# Side-chain swaps in a nanobody against an SRPBCC family protein

The target was an SRPBCC family protein: MAAASAFIDIPVSADQVWQLIGGFNSLPDWLPLVATSESGEGGRLRHLQTVDGTVIVERLQTFDNAGKTYSYSIVEAPFPVTDYLATLRVEALGDGARVTWSGQFTPAGVSTEAAEELFAGVYQGGLAALSGNFAG

The starting nanobody, numbered sequentially rather than by an antibody scheme: EVQLVESGGGLVQAGGSLRLFCAASGFTSDKSDTAWLRQAPGKRREWVALIDYIGTTKYAKSVKDRFTISRDNAKNTVSLQMNSLKPEDTAIYFCAKWSSESNSLNVSWGQGTQVTVSS

A model of the two together, with the target as the first chain:
């Protein structure tokens, strides 16, 4: 089982951050590489299309609005992993917030290191883009 | 200490081109990612383009096929070539840089360079 994680501290409250990122279908609002997200199965599926046309389908596994966290799995994606489970979490940190994006997965046709680097890059790039929404 | 300085902004007619530069100093990691973001008046800062440490590039939908991000390791700069400019591209453009070697992100920001596209 492989894993990747990234976090960033943002100088606004956890409530403000969660308002932007806590909706399962809100990725286009803060991840510019995600062009659309369409809801399915009563909000438990997100059908994503990236700006380059890649299709990704993900399923919500857990959602805790008060705890500001959710987890999700992959139904369909062109990634070299199986058993993908990822978590997005927002925690209060003084007057600011810490956002953590992490995942665990089984490499498929690639090394553990390659799979971990792939998702570390996804999480890092997403959190960096997120920070731009609150930089000033 | 990391310092990022953007340059190359200015006033240009619609349909024109500009090339922005982001010069980094004090950043010693060979495995760093760089992004360009922009902020128009009254709007939130939005992501524009990214180049990772391997050289893979990604673009926001609004600029794809018009903007090109590239890296010059000899000059320690990242540039953004902006073609077919439109008035809606008017914004302050910022570069941002972080190390891909740490799961604790420390994003460095430049002060920004103004791009104004007139009709």
């Amino acid at each position: 089982m492989a894993a990747a994680s990234a976090f960033i501290d943002i100088p606004v409250s956890a409530d403000q951050v969660w308002q932007l990122i806590g909706g399962f279908n809100s990725l286009p609002d803060w991840l510019p590489l995600v062009a659309t997200s369409e809801s399915g199965e009563g909000g438990r599926l997100r059908h994503l299309q990236t700006v380059d046309g890649t299709v990704i389908v993900e399923r919500l596994q857990t959602f805790d609005n008060a705890g500001k966290t959710y987890s999700y799995s992959i139904v369909e994606a062109p990634f070299p992993v199986t058993d993908y489970l990822a978590t997005l979490r927002v925690e209060a940190l003084g007057d600011g917030a810490r956002v953590t994006w992490s995942g665990q997965f089984t490499p498929a046709g690639v090394s553990t290191e390659a799979a971990e680097e792939l998702f570390a890059g996804v999480y890092q790039g997403g959190l960096a883009a997120l920070s731009g929404n609150f930089a000033g | 200490e990391v310092q990022l300085v953007e340059s190359g902004g200015g006033l240009v007619q619609a349909g024109g081109s500009l090339r922005l530069f982001c010069a980094a100093s004090g950043f010693t990691s060979d495995k760093s990612d760089t992004a360009w973001l922009r902020q128009a008046p009254g709007k939130r800062r939005e992501w524009v383009a990214l180049i990772d440490y391997i050289g893979t590039t990604k673009y926001a939908k609004s600029v794809k096929d018009r903007f090109t991000i590239s890296r010059d390791n000899a000059k320690n700069t990242v540039s953004l070539q902006m073609n077919s400019l439109k008035p809606e591209d008017t914004a302050i453009y910022f570069c941002a840089k972080w190390s891909s070697e740490s799961n604790s992100l420390n994003v460095s920001w430049g002060q920004g360079t103004q791009v104004t596209v007139s009709s």

All structures and effects described here were computed by modelling and comparing complexes, not measured.

## 1. Leu105 and Val107

Lysine in place of Leu105 and isoleucine in place of Val107, both in the binder's CDR3 loop, greatly decreased predicted affinity. Leu105 had made a backbone hydrogen bond with target Phe7 and nestled against Ile8, Gln124, Leu127 and Ala128, the last of which Val107 also touched. The mutant could not be placed reliably. Burying a charge in this largely nonpolar patch was a likely cause, though the swaps were not separated.

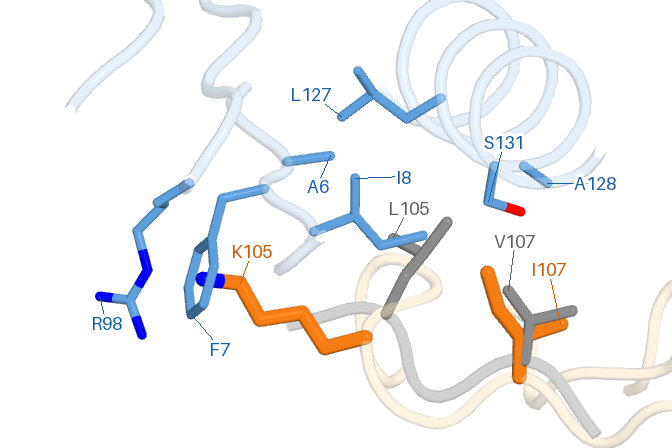
Lysine in place of Leu105 and isoleucine in place of Val107, overlaid on the earlier pose, with old side chains gray, new ones orange and target residues, including Ile8, Leu127 and Ala128, blue. Dashes in these pictures mark polar contacts in a single prediction; the text goes by what most predictions agree on, which may be fewer bonds.

## 2. Asn103

The mutant with glycine in place of Asn103 in CDR3 was predicted to bind better, and became the working design. Glycine gave up packing against target Phe7 but kept the backbone hydrogen bond to it. The pose shifted, bringing binder Trp98 against target Gln124 and Gly125, and binder Lys61 against target Asp52. Glycine's flexibility may have let the loop settle more favorably.

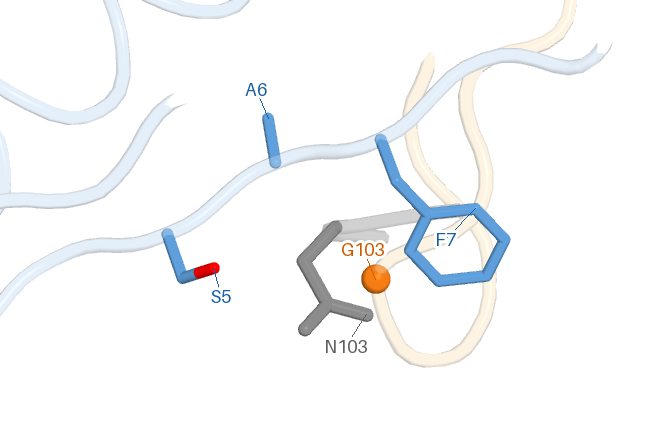
Glycine in place of Asn103, beside target Ser5, Ala6 and Phe7.

## 3. Trp98 and Ser100

With histidine in place of Trp98 and glycine in place of Ser100, both in CDR3, the binder was predicted to hold on far more loosely than the working design. Trp98 had covered Gln124, Gly125 and Ala128 on a target helix, while Ser100 only grazed Gln124. No dependable pose emerged, probably owing more to the loss of the broad ring.

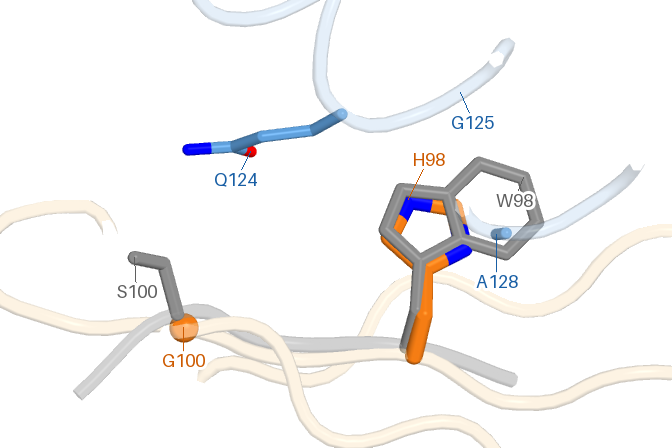
Histidine in place of Trp98 and glycine in place of Ser100, near target Gln124, Gly125 and Ala128.

## 4. Gly103

With histidine in place of Gly103, the modelled binder appeared to bind much less tightly. Histidine kept the backbone bond to target Phe7 and added a hydrogen bond to the backbone of target Ser5, but binder Trp98 lost its contacts with target Gln124 and Gly125. The new bond apparently did not make up for that packing.

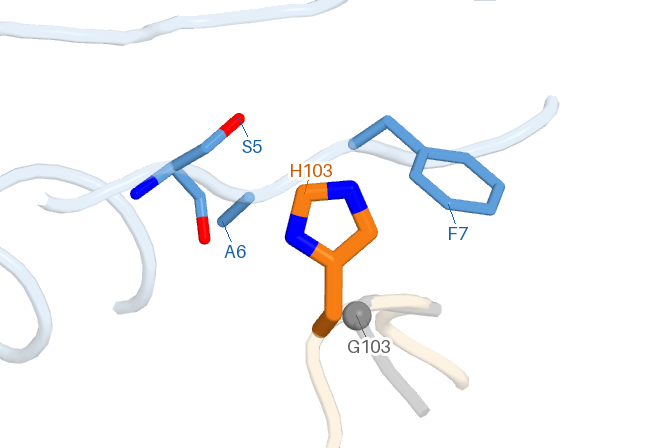
Histidine in place of Gly103, beside target Ser5, Ala6 and Phe7.

## 5. Trp98

Leucine in place of Trp98 sharply decreased the binder's computed affinity. Tryptophan had lain across target Gln124, Gly125 and Ala128, and without it the complex had no trustworthy arrangement. Glycine and alanine leave a flat face on a helix, which plausibly suited a wide ring better than a branched side chain.

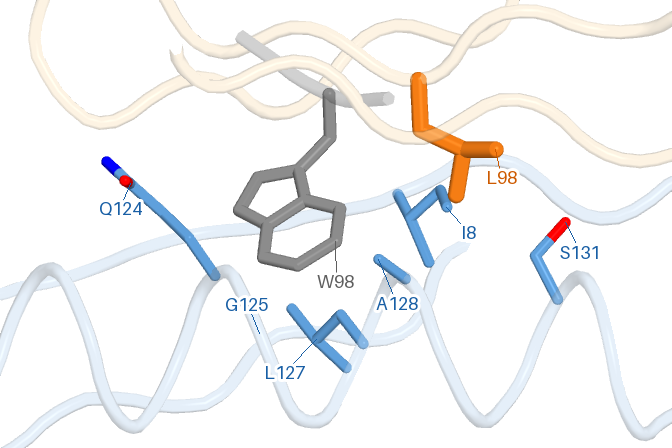
Leucine in place of Trp98, with target residues including Gln124, Gly125 and Ala128.

## 6. Gly103 and Leu105

The mutant with histidine in place of Gly103 and isoleucine in place of Leu105 was predicted to bind worse. Both positions kept their backbone bonds to target Phe7, and isoleucine traded packing against target Leu127 for Ala6, Phe7 and Ala128. Binder Trp98 lost touch with target Gln124, and binder Trp109 lost its hydrogen bond to target Ser131. The setback was smaller than with histidine alone, so isoleucine may have partly compensated.

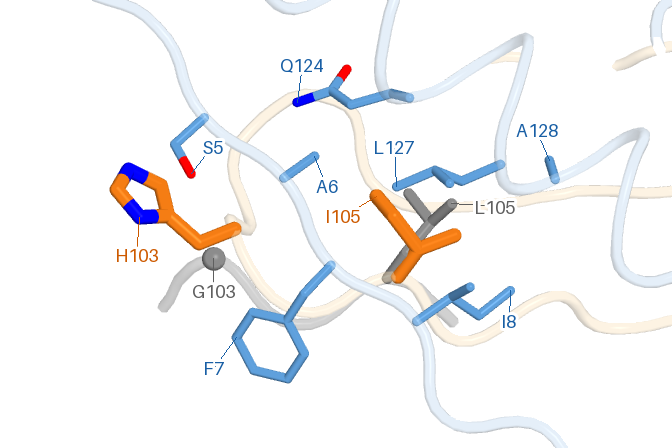
Histidine in place of Gly103 and isoleucine in place of Leu105, near target Phe7, Ile8, Gln124 and Leu127.

## 7. Gly103

After valine was put in place of Gly103, the binder was expected to grip more loosely than the working design. It adopted a different pose, in which position 103 had lost its backbone bond to target Phe7 and found no lasting replacement. Valine branches close to the backbone and may have disfavored a loop shape that glycine allowed.

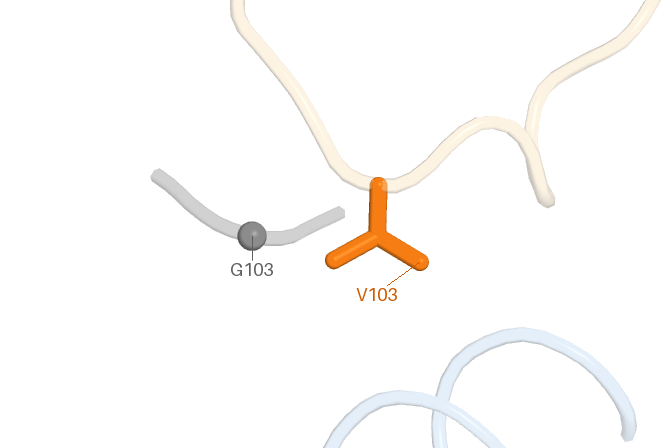
Valine in place of Gly103, with the old binder overlaid on the new pose and no target residue near enough to draw.

## 8. Trp98

With valine in place of Trp98, the binder appeared to bind far less tightly in the prediction. No credible pose remained. Like leucine, valine was presumably too small to cover target Gln124, Gly125 and Ala128 as tryptophan had, suggesting that hydrophobicity alone was not enough.

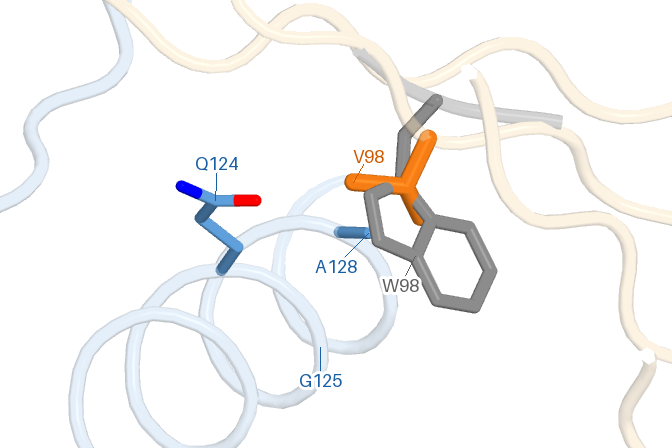
Valine in place of Trp98, overlaid on the earlier pose beside target Gln124, Gly125 and Ala128.

## 9. Ile54 and Ser104

Lysine in place of Ile54 in CDR2 and arginine in place of Ser104 in CDR3 increased predicted affinity, and both entered the working design. Ile54 had lacked a consistent partner, whereas lysine formed a salt bridge with target Glu117. Arginine kept serine's packing against target Phe7 and added a salt bridge to target Asp9, despite lying near the positive target Arg98. Pairing with acidic residues probably helped, but neither swap could be credited alone.

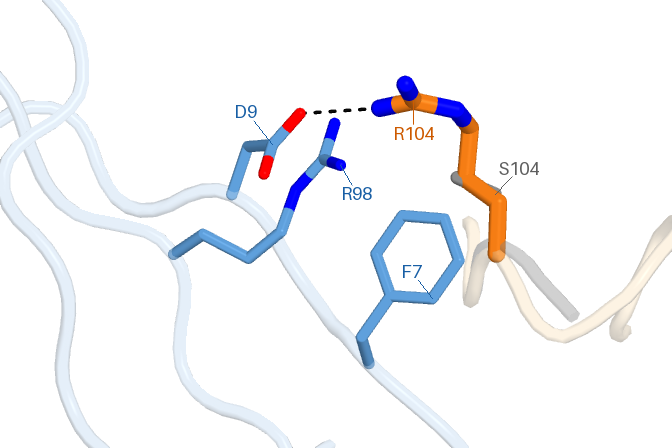
Arginine in place of Ser104, beside target Phe7, Asp9 and Arg98.

## 10. Leu105

The mutant with tyrosine in place of Leu105 was predicted to bind far worse. Leucine had fitted between Ile8 on the target's strand and Gln124, Leu127 and Ala128 on its helix. Tyrosine left the binder's placement uncertain, perhaps because its rigid ring and hydroxyl needed more room than this groove offered.

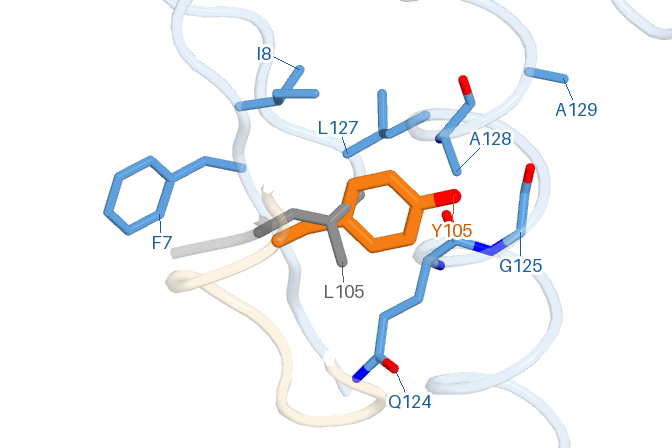
Tyrosine in place of Leu105, overlaid on the earlier pose near target Ile8, Gln124, Leu127 and Ala128.

## 11. Leu105

With phenylalanine in place of Leu105, the binder's predicted hold was much looser than the working design's. Leucine's fit between target Ile8 and the helix again gave way to an unreliable pose. Since phenylalanine has no hydroxyl, the ring's size or shape was the likelier problem for both aromatics.

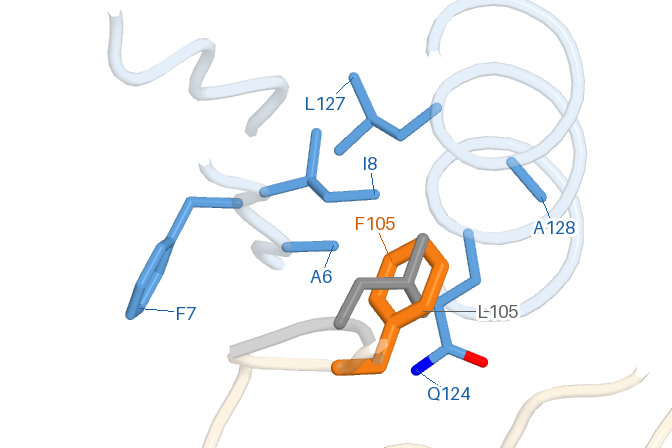
Phenylalanine in place of Leu105, near target Phe7, Ile8, Leu127 and Ala128.

## 12. Tyr53

With tryptophan in place of Tyr53 in CDR2, the modelled binder appeared to bind about as tightly, and the swap was not kept. Tyrosine had only brushed target Glu117, and tryptophan made no persistent contact, so there seemed to be little to gain or lose here.

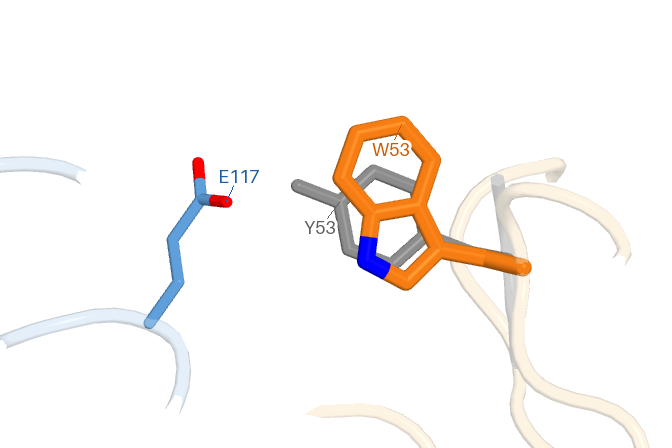
Tryptophan in place of Tyr53, near target Glu117.

## 13. Trp98 and Leu105

Asparagine in place of Trp98 and threonine in place of Leu105 greatly lowered computed affinity. Asparagine reached target Ala128 but no longer Gln124 or Gly125. Threonine lost target Leu127 while adding a hydrogen bond to the backbone of target Phe7, and binder Ser100 gained one to target Gln124. These polar bonds apparently could not replace the packing of the larger side chains.

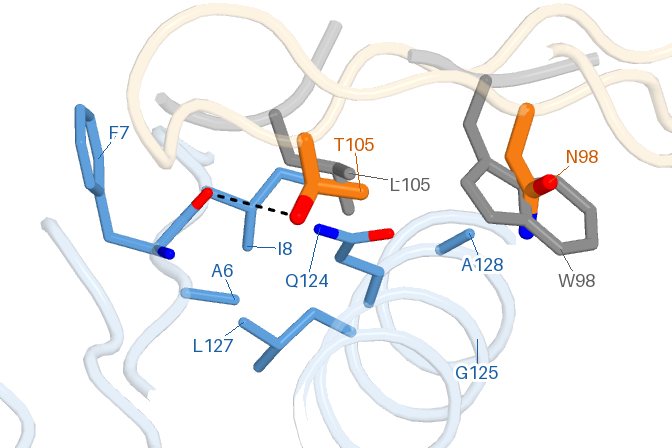
Asparagine in place of Trp98 and threonine in place of Leu105, near target Phe7, Gln124, Leu127 and Ala128.

## 14. Ser100

The mutant with valine in place of Ser100 was predicted to bind about as well, and the working design kept serine. Valine rested against target Gln124 as serine had, and binder Arg104 gained packing against target Asp9. The serine hydroxyl therefore seemed dispensable.

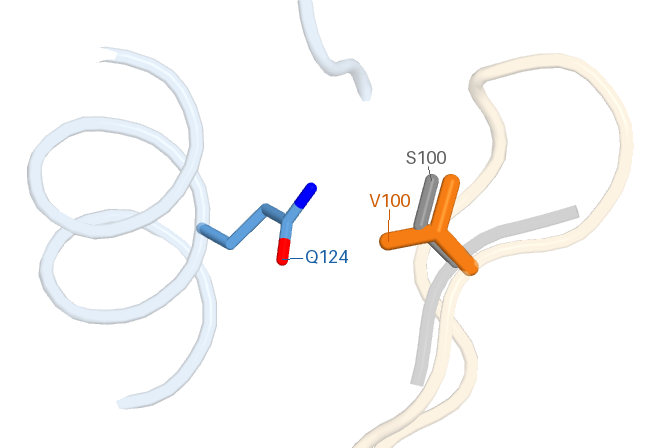
Valine in place of Ser100, beside target Gln124.

## 15. Arg104 and Leu105

With phenylalanine in place of Arg104 and valine in place of Leu105, the binder was expected to hold on far more loosely than the working design. The pose changed, putting phenylalanine against target Leu33 and valine against target Gly125. Gone were the salt bridge to target Asp9, the backbone bond to target Phe7 and leucine's packing in the groove. Either swap could have been responsible.

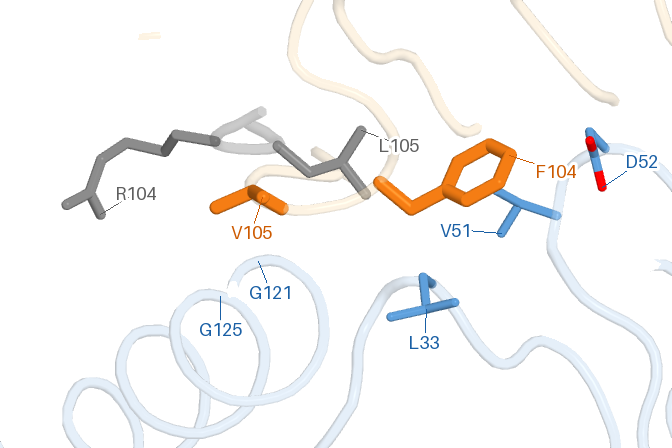
Phenylalanine in place of Arg104 and valine in place of Leu105, with the old binder overlaid on the new pose, near target Leu33, Val51 and Gly125.

## 16. Lys54 and Ser100

With glycine in place of Lys54 and leucine in place of Ser100, the modelled binder appeared to bind less tightly. Glycine removed the salt bridge to target Glu117. Leucine still touched target Gln124 and also reached Ala6, while binder Ala60 met target Val51. The lost charge pair may have outweighed these gains, though a cost from leucine could not be excluded.

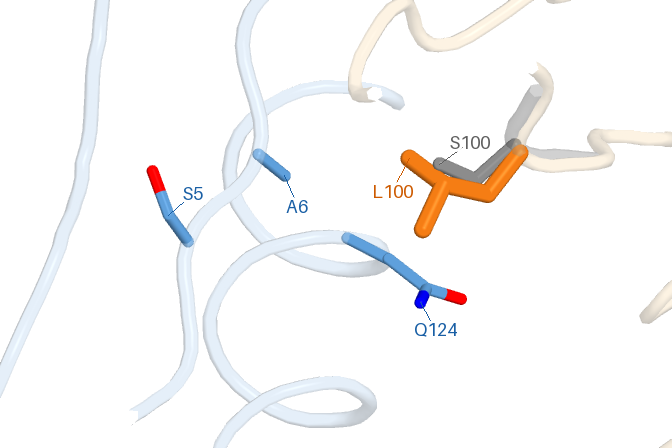
Leucine in place of Ser100, near target Ser5, Ala6 and Gln124.

## 17. Lys54 and Trp98

Aspartate in place of Lys54 and tyrosine in place of Trp98 steeply decreased predicted affinity, and no convincing pose was found. Aspartate could have repelled target Glu117, lysine's former partner, and tyrosine may have covered target Gln124, Gly125 and Ala128 less fully than tryptophan. Their separate effects remained unknown.

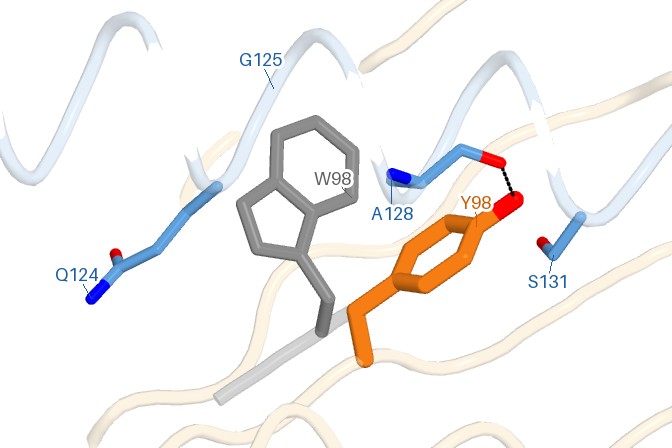
Tyrosine in place of Trp98, near target Gln124, Gly125, Ala128 and Ser131.

## 18. Lys54 and Gly103

The mutant with histidine in place of Lys54 and tyrosine in place of Gly103 was predicted to bind far worse. The binder sat differently, and neither new residue kept a regular contact, ending the salt bridge to target Glu117 and position 103's backbone bond to target Phe7. Mostly uncharged histidine was probably a poor substitute for lysine, and tyrosine may have distorted the loop.

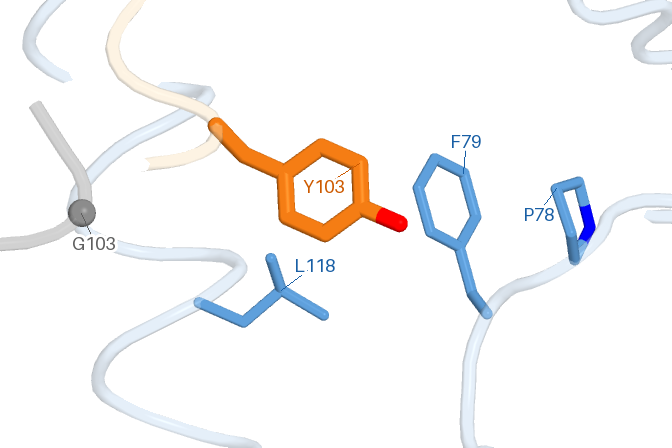
Tyrosine in place of Gly103, with the old binder overlaid on the new pose, near target Pro78, Phe79 and Leu118.

## The final design and what the target favored

The best design overall was mutant 9, with glycine in place of Asn103, lysine in place of Ile54 and arginine in place of Ser104. It was predicted to bind far better than the starting nanobody, with a confidently modelled interface.

Its sequence: EVQLVESGGGLVQAGGSLRLFCAASGFTSDKSDTAWLRQAPGKRREWVALIDYKGTTKYAKSVKDRFTISRDNAKNTVSLQMNSLKPEDTAIYFCAKWSSESGRLNVSWGQGTQVTVSS

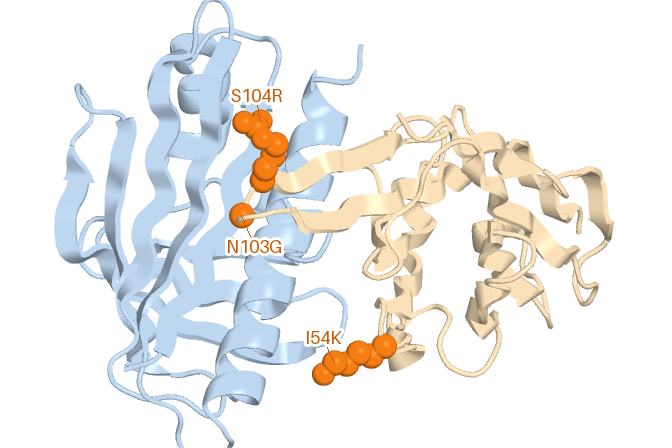
The final complex, with the target pale blue, the binder pale orange and the side chains that differ from the start as orange spheres.

The predictions favored a CDR3 that paired its backbone with target Phe7 through positions 103 and 105 while covering the neighboring helix. That meant tryptophan at 98 across target Gln124, Gly125 and Ala128, a leucine-sized aliphatic side chain at 105 against target Ile8 and Leu127, and glycine at 103. Positive side chains at binder positions 54 and 104, facing target Glu117 and Asp9, were favored as a pair. Framework contacts, which no swap tested directly, included binder Trp47 on target Pro32, Leu33 and Val51, and binder Trp109 on target Ser131 and Gly132.

The predictions tolerated tryptophan at binder position 53 and valine at 100. They argued against smaller residues at 98, aromatic rings at 105 and added bulk at 103. From combined swaps only, they also disfavored polar or charged residues at 105 and the loss of lysine at 54.